The target is HybE, a [NiFe]-hydrogenase assembly chaperone from a Gammaproteobacteria bacterium.

Target sequence: MPKRTSSCRWRKGRGMYSGIDRLVSAYRDKVEPRMRDLPVYNAALEVEAVDFEPYEGRLCGVLVTPWCVNLVLLPGEDDDWSWLAPGTRIRVAFPAGEYPCLLSAPEGMLPHLSLPLFTTVQDFADQDTARRVAREVLRQLYQDTRHPAPVDPVDNELDKSGLQQPLSRRRLLHGWLASKEGGA

Starting minibinder sequence: SLPNRILDRLERRLEEAREEGDEDEIRFILWVLRQMVENFPDESFDDEIRRRTRQMVEIIASTLGIDISQ

Predicted structure:
């Protein structure tokens, strides 16, 4: 009876969903001002939590920032990450596959898991484009991995001739995973 | 390269933060360095970038009095 969790409204107001507001506020207030002078910063973007939803006891969504786009999981009631070292890998299973998510805890923030989707965002022209890419990555993450890949409308809209252009979620995830695991 | 340009800026900020005793900024710089190491592709992190990054981490650890655990 998953619909009986209609008490989600109460949890949304108290526990799980307040973590999203704290995450965004911390990144916006404590991180973003100190990232503005770095060459990775894209002023066309802002910090935004995109489509955070409950998934297997955790909130999962995409954090868009002016310097990166990451999949993020917040700890659920059964998680105690306060004792784990930063950089600890926790594998998270999605319908699309298992991914090694990294524990991140910037000074003064509660721990959260991060999976880099885009390590550079200079080619995103605006927030709407970044948001659409974030939503498409989440859609793909929740899909069966067996599907033939339909043409991604975001990829078709993005010029593939530019360096550091946003890549499809699948290509980026595979490239990122290969570089992390292959080493060298 | 982007990692080198980021390191150039972070080195200047670290020097300023150390002169001012701004430990919060020094810890923030450490966090950014960790993000670079964890998230950038290995091919964008050549031996020189790794050396520069390690040197900054060592300076930060010495300044904050924290132990580098390798």
């Amino acid at each position: 009876m998953p619909k009986r969790t209609s008490s989600c409204r109460w949890r949304k107001g108290r526990g799980m969903y307040s973590g999203i507001d704290r995450l965004v506020s911390a990144y916006r207030d404590k991180v973003e001002p100190r990232m503005r002078d770095l060459p990775v910063y894209n002023a066309a973007l802002e910090v935004e939590a995109v489509d955070f939803e409950p998934y297997e006891g955790r909130l999962c969504g995409v954090l868009v920032t002016p310097w990166c786009v990451n999949l993020v999981l917040l700890p659920g009631e059964d998680d105690d990450w306060s004792w784990l070292a930063p950089g600890t890998r926790i594998r998270v299973a999605f319908p699309a596959g298992e991914y090694p998510c990294l524990l991140s805890a910037p000074e003064g923030m509660l721990p959260h898991l991060s999976l880099p989707l885009f390590t550079t965002v200079q080619d995103f022209a605006d927030q709407d484009t970044a948001r659409r890419v974030a939503r498409e990555v989440l859609r793909q993450l929740y899909q069966d991995t067996r599907h033939p890949a339909p043409v991604d409308p975001v990829d078709n809209e993005l010029d593939k001739s530019g360096l550091q252009q946003p890549l499809s979620r699948r290509r980026l995830l595979h490239g990122w995973l290969a570089s992390k695991e292959g080493g060298a | 390269s982007l990692p080198n340009r980021i390191l150039d800026r972070l080195e200047r900020r670290l020097e300023e933060a150390r002169e001012e005793g701004d430990e919060d900024e020094i810890r923030f710089i450490l966090w950014v360095l960790r993000q670079m190491v964890e998230n950038f592709p290995d091919e964008s992190f050549d031996d020189e970038i790794r050396r520069r990054t390690r040197q900054m981490v060592e300076i930060i650890a010495s300044t904050l009095g924290i132990d580098i655990s390798q």

Nothing here is measured in a laboratory: the structures and the effect of each mutation all come from computational prediction.

The first mutant, D24→S/R27→K/F28→L, alters the binder's second helix, where D24 forms a salt bridge with target R34, R27 grazes target E107, and F28 packs against target V31, R34 and M35. It is predicted to destabilize the complex. The pose shifts, S24 hydrogen-bonds to target R34 and E107, K27 has no stable contact, and L28 keeps only target R34. Binder R9 also loses its salt bridge with target D37. Weaker packing and lost charge pairs may both contribute, and the starting design remains the parent.

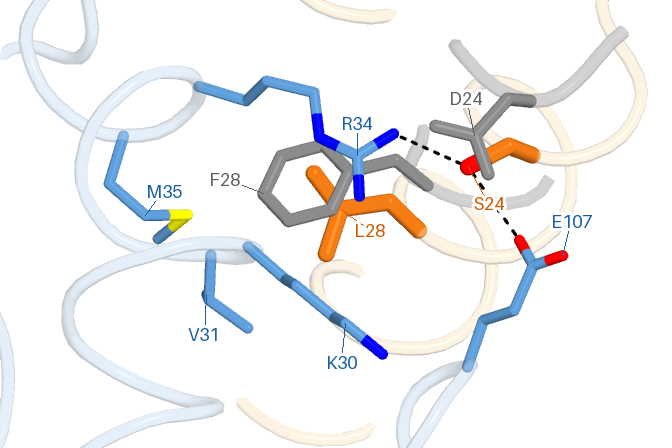
F28→L and D24→S beside target V31, R34, M35 and E107, with old side chains in gray, new ones in orange and target residues in blue. Only one of the repeated predictions is pictured each time, with dashes for its possible hydrogen bonds; the description keeps to bonds found in a majority of the models.

In R13→Q/F28→W/P41→T, the F28 site changes along with two others. Binder R13, on the first helix, pairs with target D37 and hydrogen-bonds to the backbone of target R34, while binder P41, in a loop, skims target T119. The mutant is predicted to destabilize the complex severely, and no reliable pose emerges. Glutamine cannot supply the charge and tryptophan may be too bulky, but their effects cannot be separated.

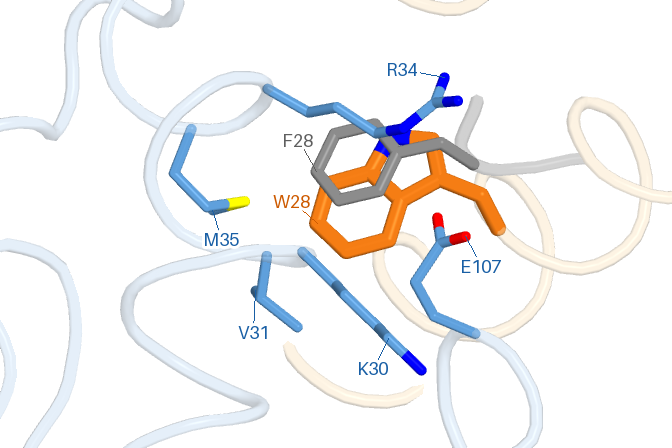
F28→W near target V31, R34 and M35.

L2→Y replaces a leucine at the start of the binder's first helix that rests on target P39 and V40. The prediction is a less stable complex. The tyrosine keeps V40 and reaches target T120 but gives up P39, and binder R9 stops packing on target D37. A compact aliphatic side chain probably fits this loop better than a long aromatic one.

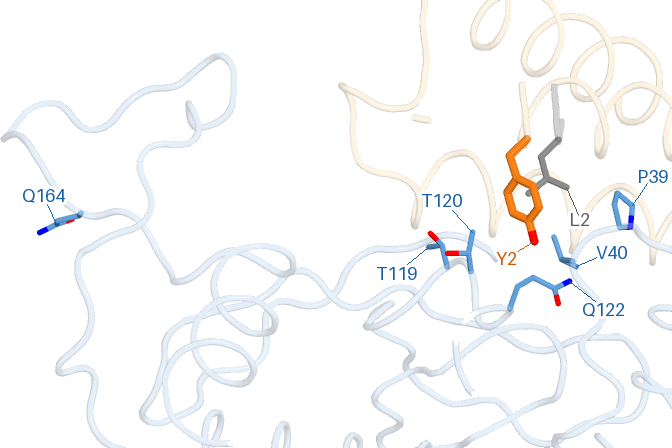
L2→Y beside target P39, V40 and T120.

Q35→E changes a glutamine on the binder's second helix that only brushes target S104, in a strand. This is predicted to stabilize the complex. With a shift in pose, E35 forms a hydrogen bond to S104, plausibly because a carboxylate is a stronger acceptor for the serine hydroxyl than an amide is. The mutant becomes the parent.

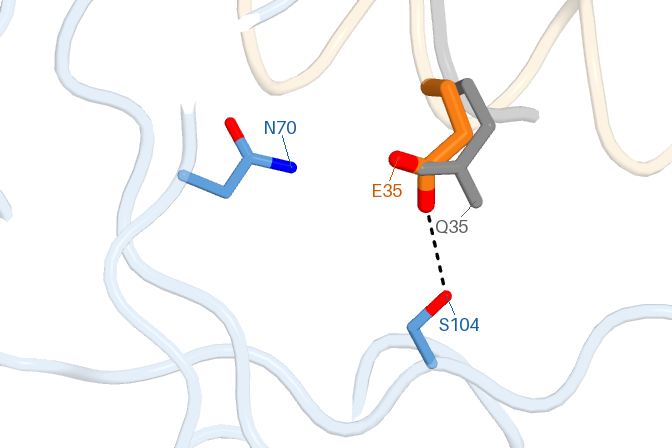
Q35→E with target N70 and S104.

E35→W/M36→E/N39→G replaces that glutamate, together with binder M36, which has no steady contact, and binder N39, which packs on target P116. A large destabilization is predicted. In a shifted pose, W35 lies against target L102 and S114, E36 stays unengaged, and the G39 backbone hydrogen-bonds to target R169. These contacts apparently fail to offset the loss of the S104 bond, the P116 packing and a salt bridge from binder E38 to target R89.

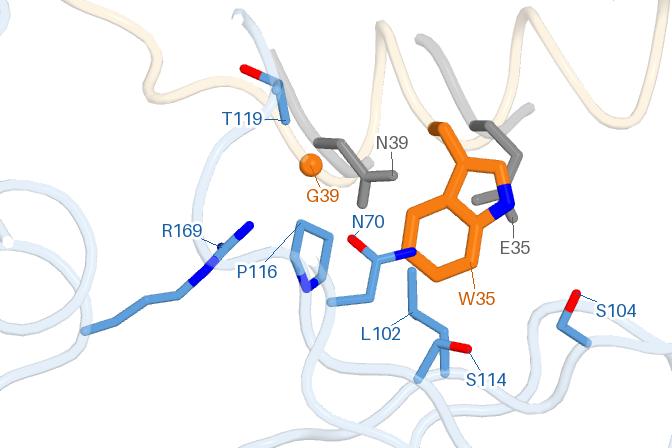
E35→W and N39→G among target L102, S104, S114, P116 and R169.

F28→L, on its own, removes the binder ring that covers target V31, R34 and M35. It is predicted to destabilize the complex greatly, leaving no dependable pose. Since leucine is also hydrophobic, the likely requirement on this target helix is the size and flat shape of phenylalanine.

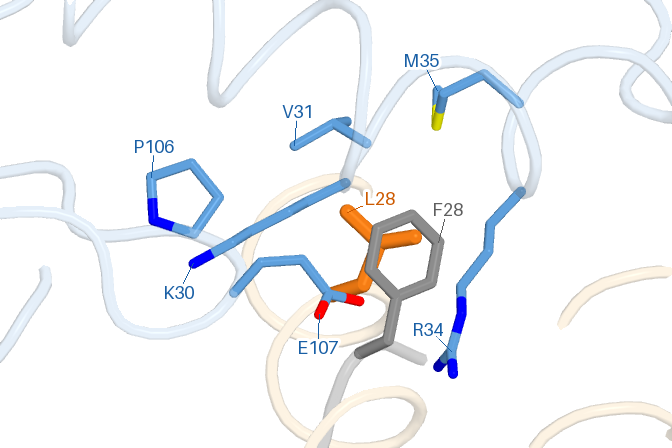
F28→L next to target V31, R34 and M35.

E25→Q/V37→I/E43→V affects binder E25, which forms a salt bridge with target R34 in the parent, binder V37, which grazes target R170, and binder E43, a loop residue without a partner. The predicted complex is much less stable. Q25 scarcely reaches R34, and I37 and V43 make no lasting contact. As the pose shifts, binder M36 gains packing on target M35 and V40, but binder R13 and E38 lose their salt bridges to target D37 and R89. Neutralizing E25 is a plausible cause, though it is not isolated.

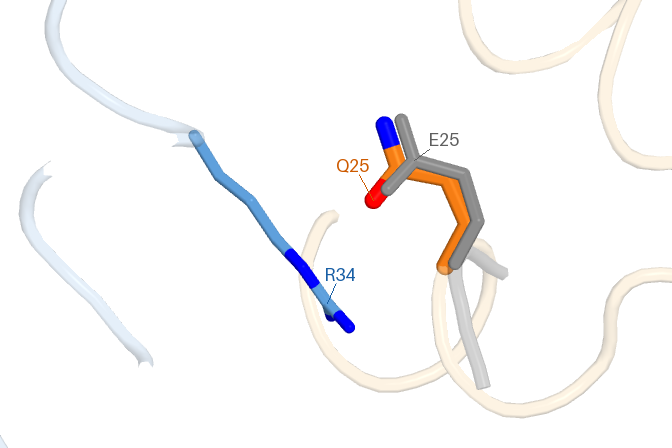
E25→Q and target R34.

E25→D keeps the charge of the binder's partner for target R34 while shortening it by one methylene. This is predicted to destabilize the complex sharply. D25 makes only marginal contact with the arginine, and the pose shifts. Taken with the glutamine mutant, the result suggests that the position needs both the charge and the reach of glutamate.

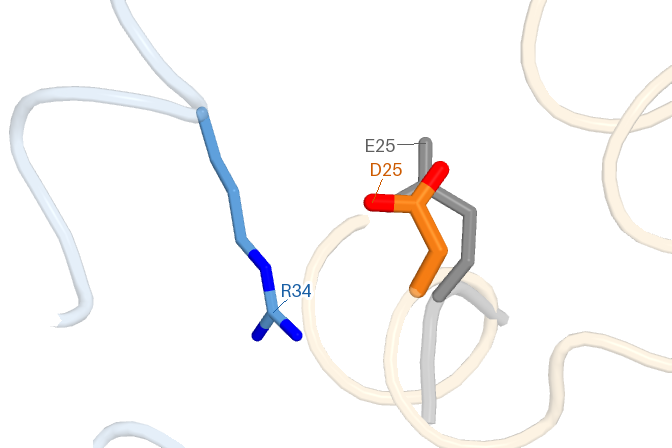
E25→D and target R34.

Binder W31 packs on target V31 and P106 and hydrogen-bonds to target S104. The mutation W31→F is predicted to cost the complex much of its stability. F31 retains only P106, and the bond from binder E35 to S104 disappears too. Tryptophan probably suits the site because its broad ring spans two nonpolar residues while its NH donates a hydrogen bond, which phenylalanine cannot do.

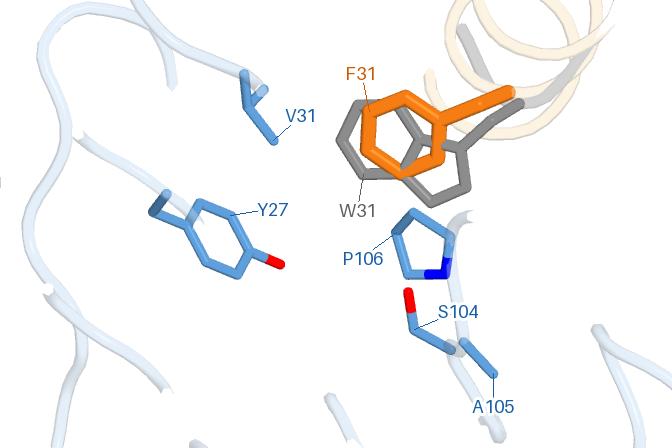
W31→F near target V31, S104 and P106.

E38→F replaces a glutamate late in the binder's second helix that pairs with target R89 and packs on target L102. The complex is predicted to become more stable. In a shifted pose, F38 packs against target R89, C101, L102 and P116, and its backbone hydrogen-bonds to target K180, although binder L10 loosens from target L38. Covering this largely nonpolar patch seems to be worth more than an exposed salt bridge. The mutation is carried into the new parent.

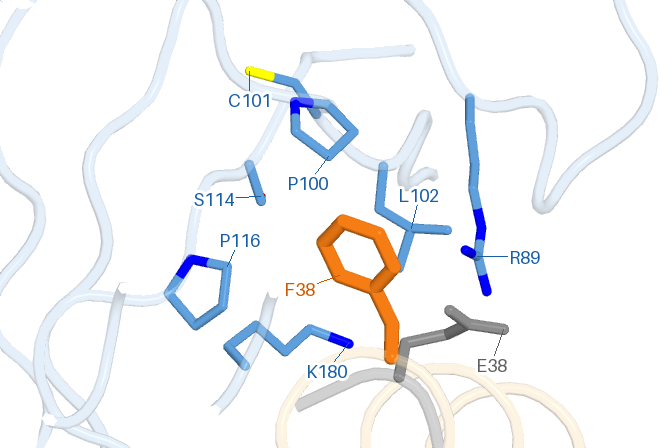
E38→F among target R89, C101, L102, P116 and K180.

F28→D puts a short acid where the binder's ring meets target V31, R34 and M35. It is predicted to destabilize the complex heavily. The binder adopts a different pose, in which D28 has no consistent contact. A carboxylate might in principle pair with R34, but it presumably cannot replace the packing on valine and methionine.

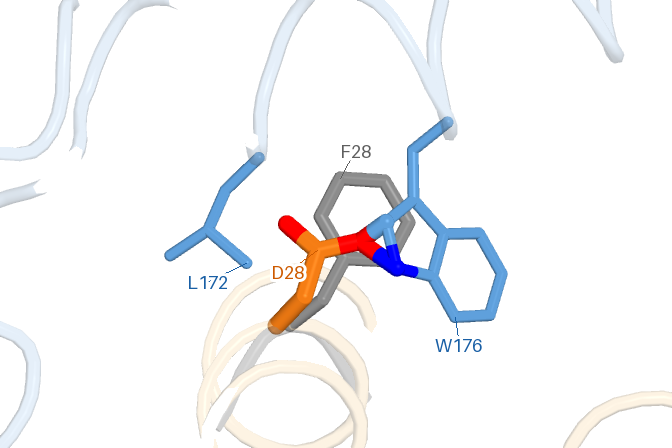
F28→D with target L172 and W176, the old binder laid onto the new pose.

L2→A/F28→L/F40→H changes three nonpolar binder residues: L2 on target P39 and V40, F28 on the target helix, and the loop residue F40 on target T119. The predicted destabilization is severe, and the binder cannot be placed with confidence. F28→L alone did as much in an earlier parent, so little can be inferred about the other two mutations.

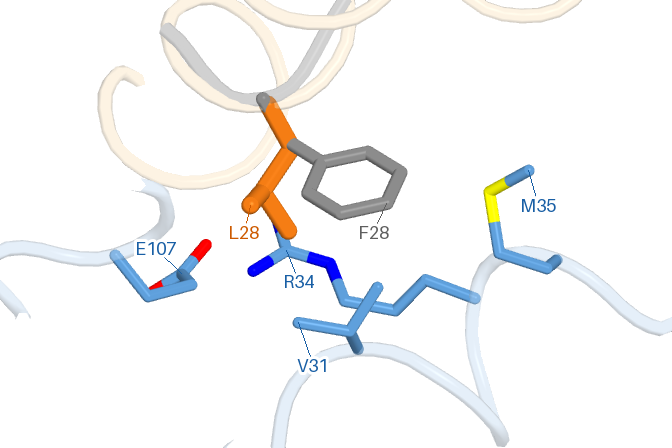
F28→L near target V31, R34 and M35, the mutant laid onto the parent's pose.

I6→F/F28→M/F38→W alters binder I6, which lies on target P39 and V40, along with F28 on the target helix and F38 on the patch around target L102. This combination is predicted to destabilize the complex. The binder docks differently: F6 is unengaged, M28 meets target P116 and L177, and W38 moves to a site including target Y27, V31, M35 and P106. Tryptophan may be taking over surface that F28 vacated, so the mutant says little about its fit at the original site.

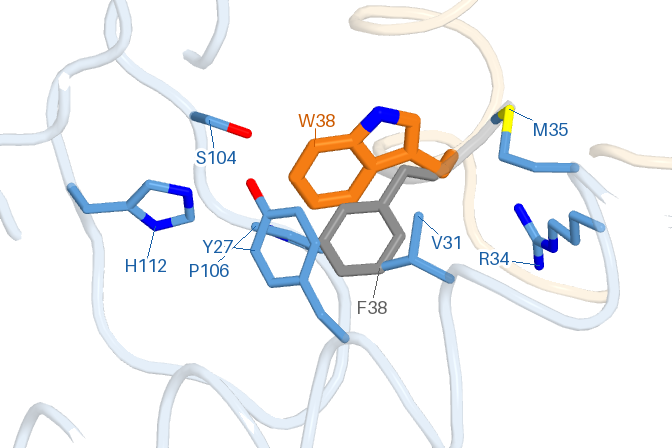
F38→W among target Y27, V31, M35, P106 and H112, the old binder laid onto the new pose.

L10→F enlarges a residue on the binder's first helix that now only grazes target L38. The predicted stability of the complex falls steeply. F10 does pack on L38, and binder D24 and W31 gain contacts with target R34 and Y27, while binder R13 loses packing on target D37 and binder F38 its bond to target K180. This exchange does not explain so large an effect.

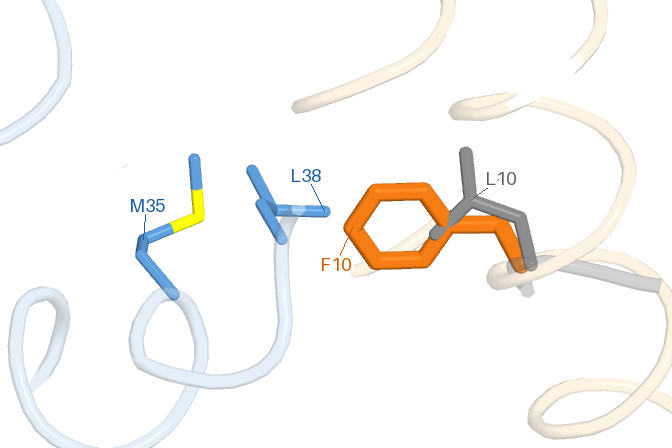
L10→F beside target M35 and L38.

S69→P falls in the binder's C-terminal tail, where serine has no steady contact with the target. Predicted stability is essentially unchanged. Proline makes no contact either, which probably accounts for the tolerance, and the parent is retained.

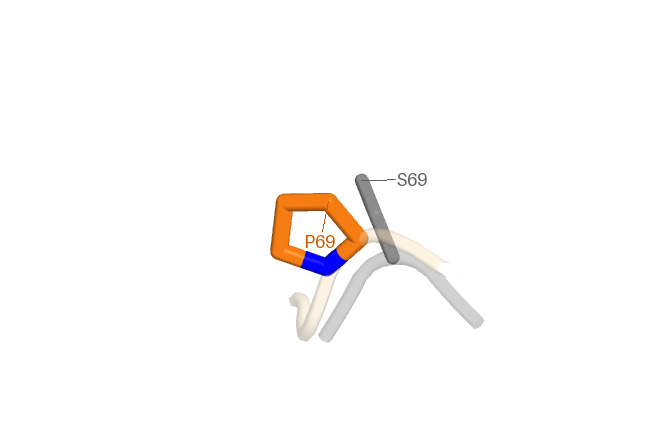
S69→P, with no target residue close enough to be drawn.

L2→T/R9→G/L10→V shrinks three side chains on the binder's first helix. L2 packs on target P39 and V40, R9 packs on target D37 and L38 and forms a salt bridge with D37, and L10 lightly touches L38. The mutant is predicted to destabilize the complex. All three replacements make only glancing contacts, and binder I6 and R13 lose packing on target P39 and D37, respectively. The helix appears to lose its hold on this loop, and glycine may also weaken the helix itself.

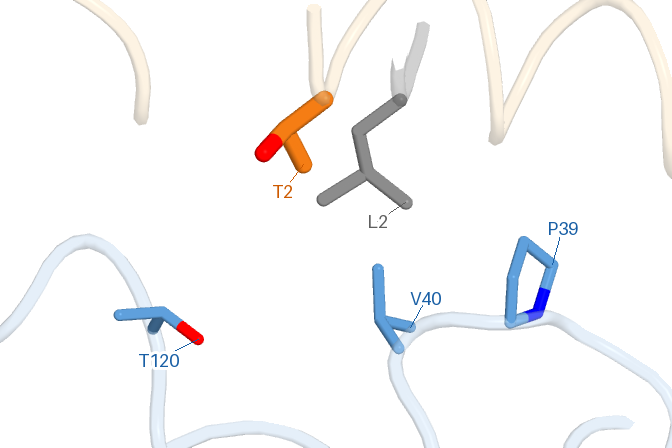
L2→T near target P39, V40 and T120.

N39→R/T53→I/E58→R changes binder N39, which packs on target P116, and two residues of the third helix that have no target partner. Together they are predicted to stabilize the complex. R39 keeps P116, adds packing on target T119, and hydrogen-bonds to the backbone of target W67 and T119. Binder F38 gains target L115 but loses its bond to target K180. Arginine's length and multiple donors offer a likely explanation, although I53 and R58, still out of contact, could act through the fold or overall charge. All three pass into the parent.

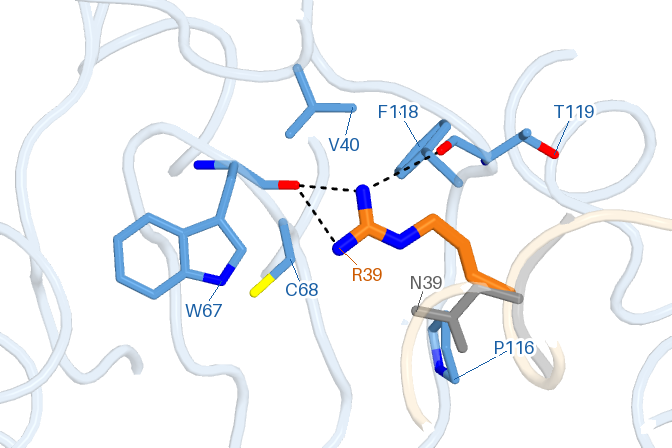
N39→R with target W67, P116 and T119, the old binder laid onto the new pose.

D24→G removes a binder side chain that, in this parent, hardly reaches target R34. The complex is predicted to be about as stable as before. The G24 backbone hydrogen-bonds to R34, and binder F28 adds packing on target E107. The aspartate is probably dispensable because binder E25 supplies the salt bridge. The mutation is not kept.

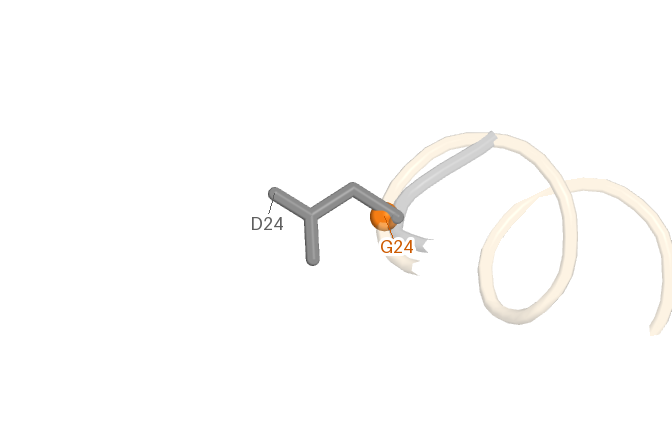
D24→G, with no target residue near enough to be drawn.

The best design carries Q35→E/E38→F/N39→R/T53→I/E58→R. Its complex is predicted to be far more stable than the starting one, with a confidently modelled interface.

Final sequence: SLPNRILDRLERRLEEAREEGDEDEIRFILWVLREMVFRFPDESFDDEIRRRIRQMVRIIASTLGIDISQ

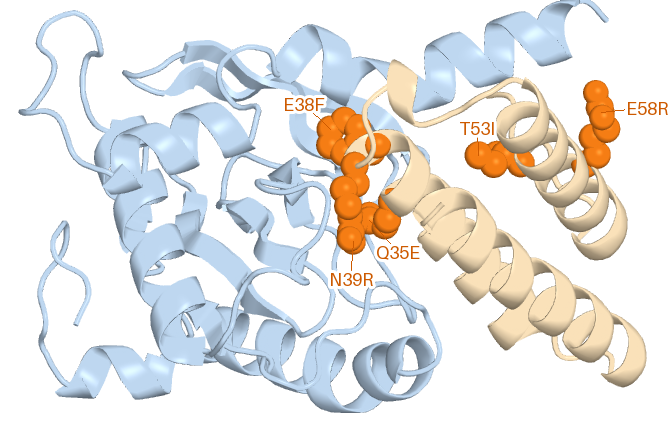
The final complex, with the target in pale blue, the binder in pale orange and side chains that differ from the start as orange spheres.

The predictions favor a binder whose second helix carries most of the interface. Against the target helix, they call for phenylalanine at binder position 28, covering target V31, R34 and M35, and glutamate at 25, reaching target R34. Around target S104, they favor tryptophan at 31 and glutamate at 35. Phenylalanine at 38 suits the patch of target C101, L102 and P116, and arginine at 39 appears to suit the backbone of target W67 and T119, though it is tested only with other mutations. On the first helix, the favored arrangement keeps aliphatic residues at 2 and 6 against target P39 and V40, and arginines at 9 and 13 against target D37.

The predictions argue against leucine or aspartate at binder position 28, a shorter acid at 25, phenylalanine at 31, aromatic rings at 2 or 10, and trimming several first-helix contacts at once. Positions 24 and 69 tolerate the single mutations tried there.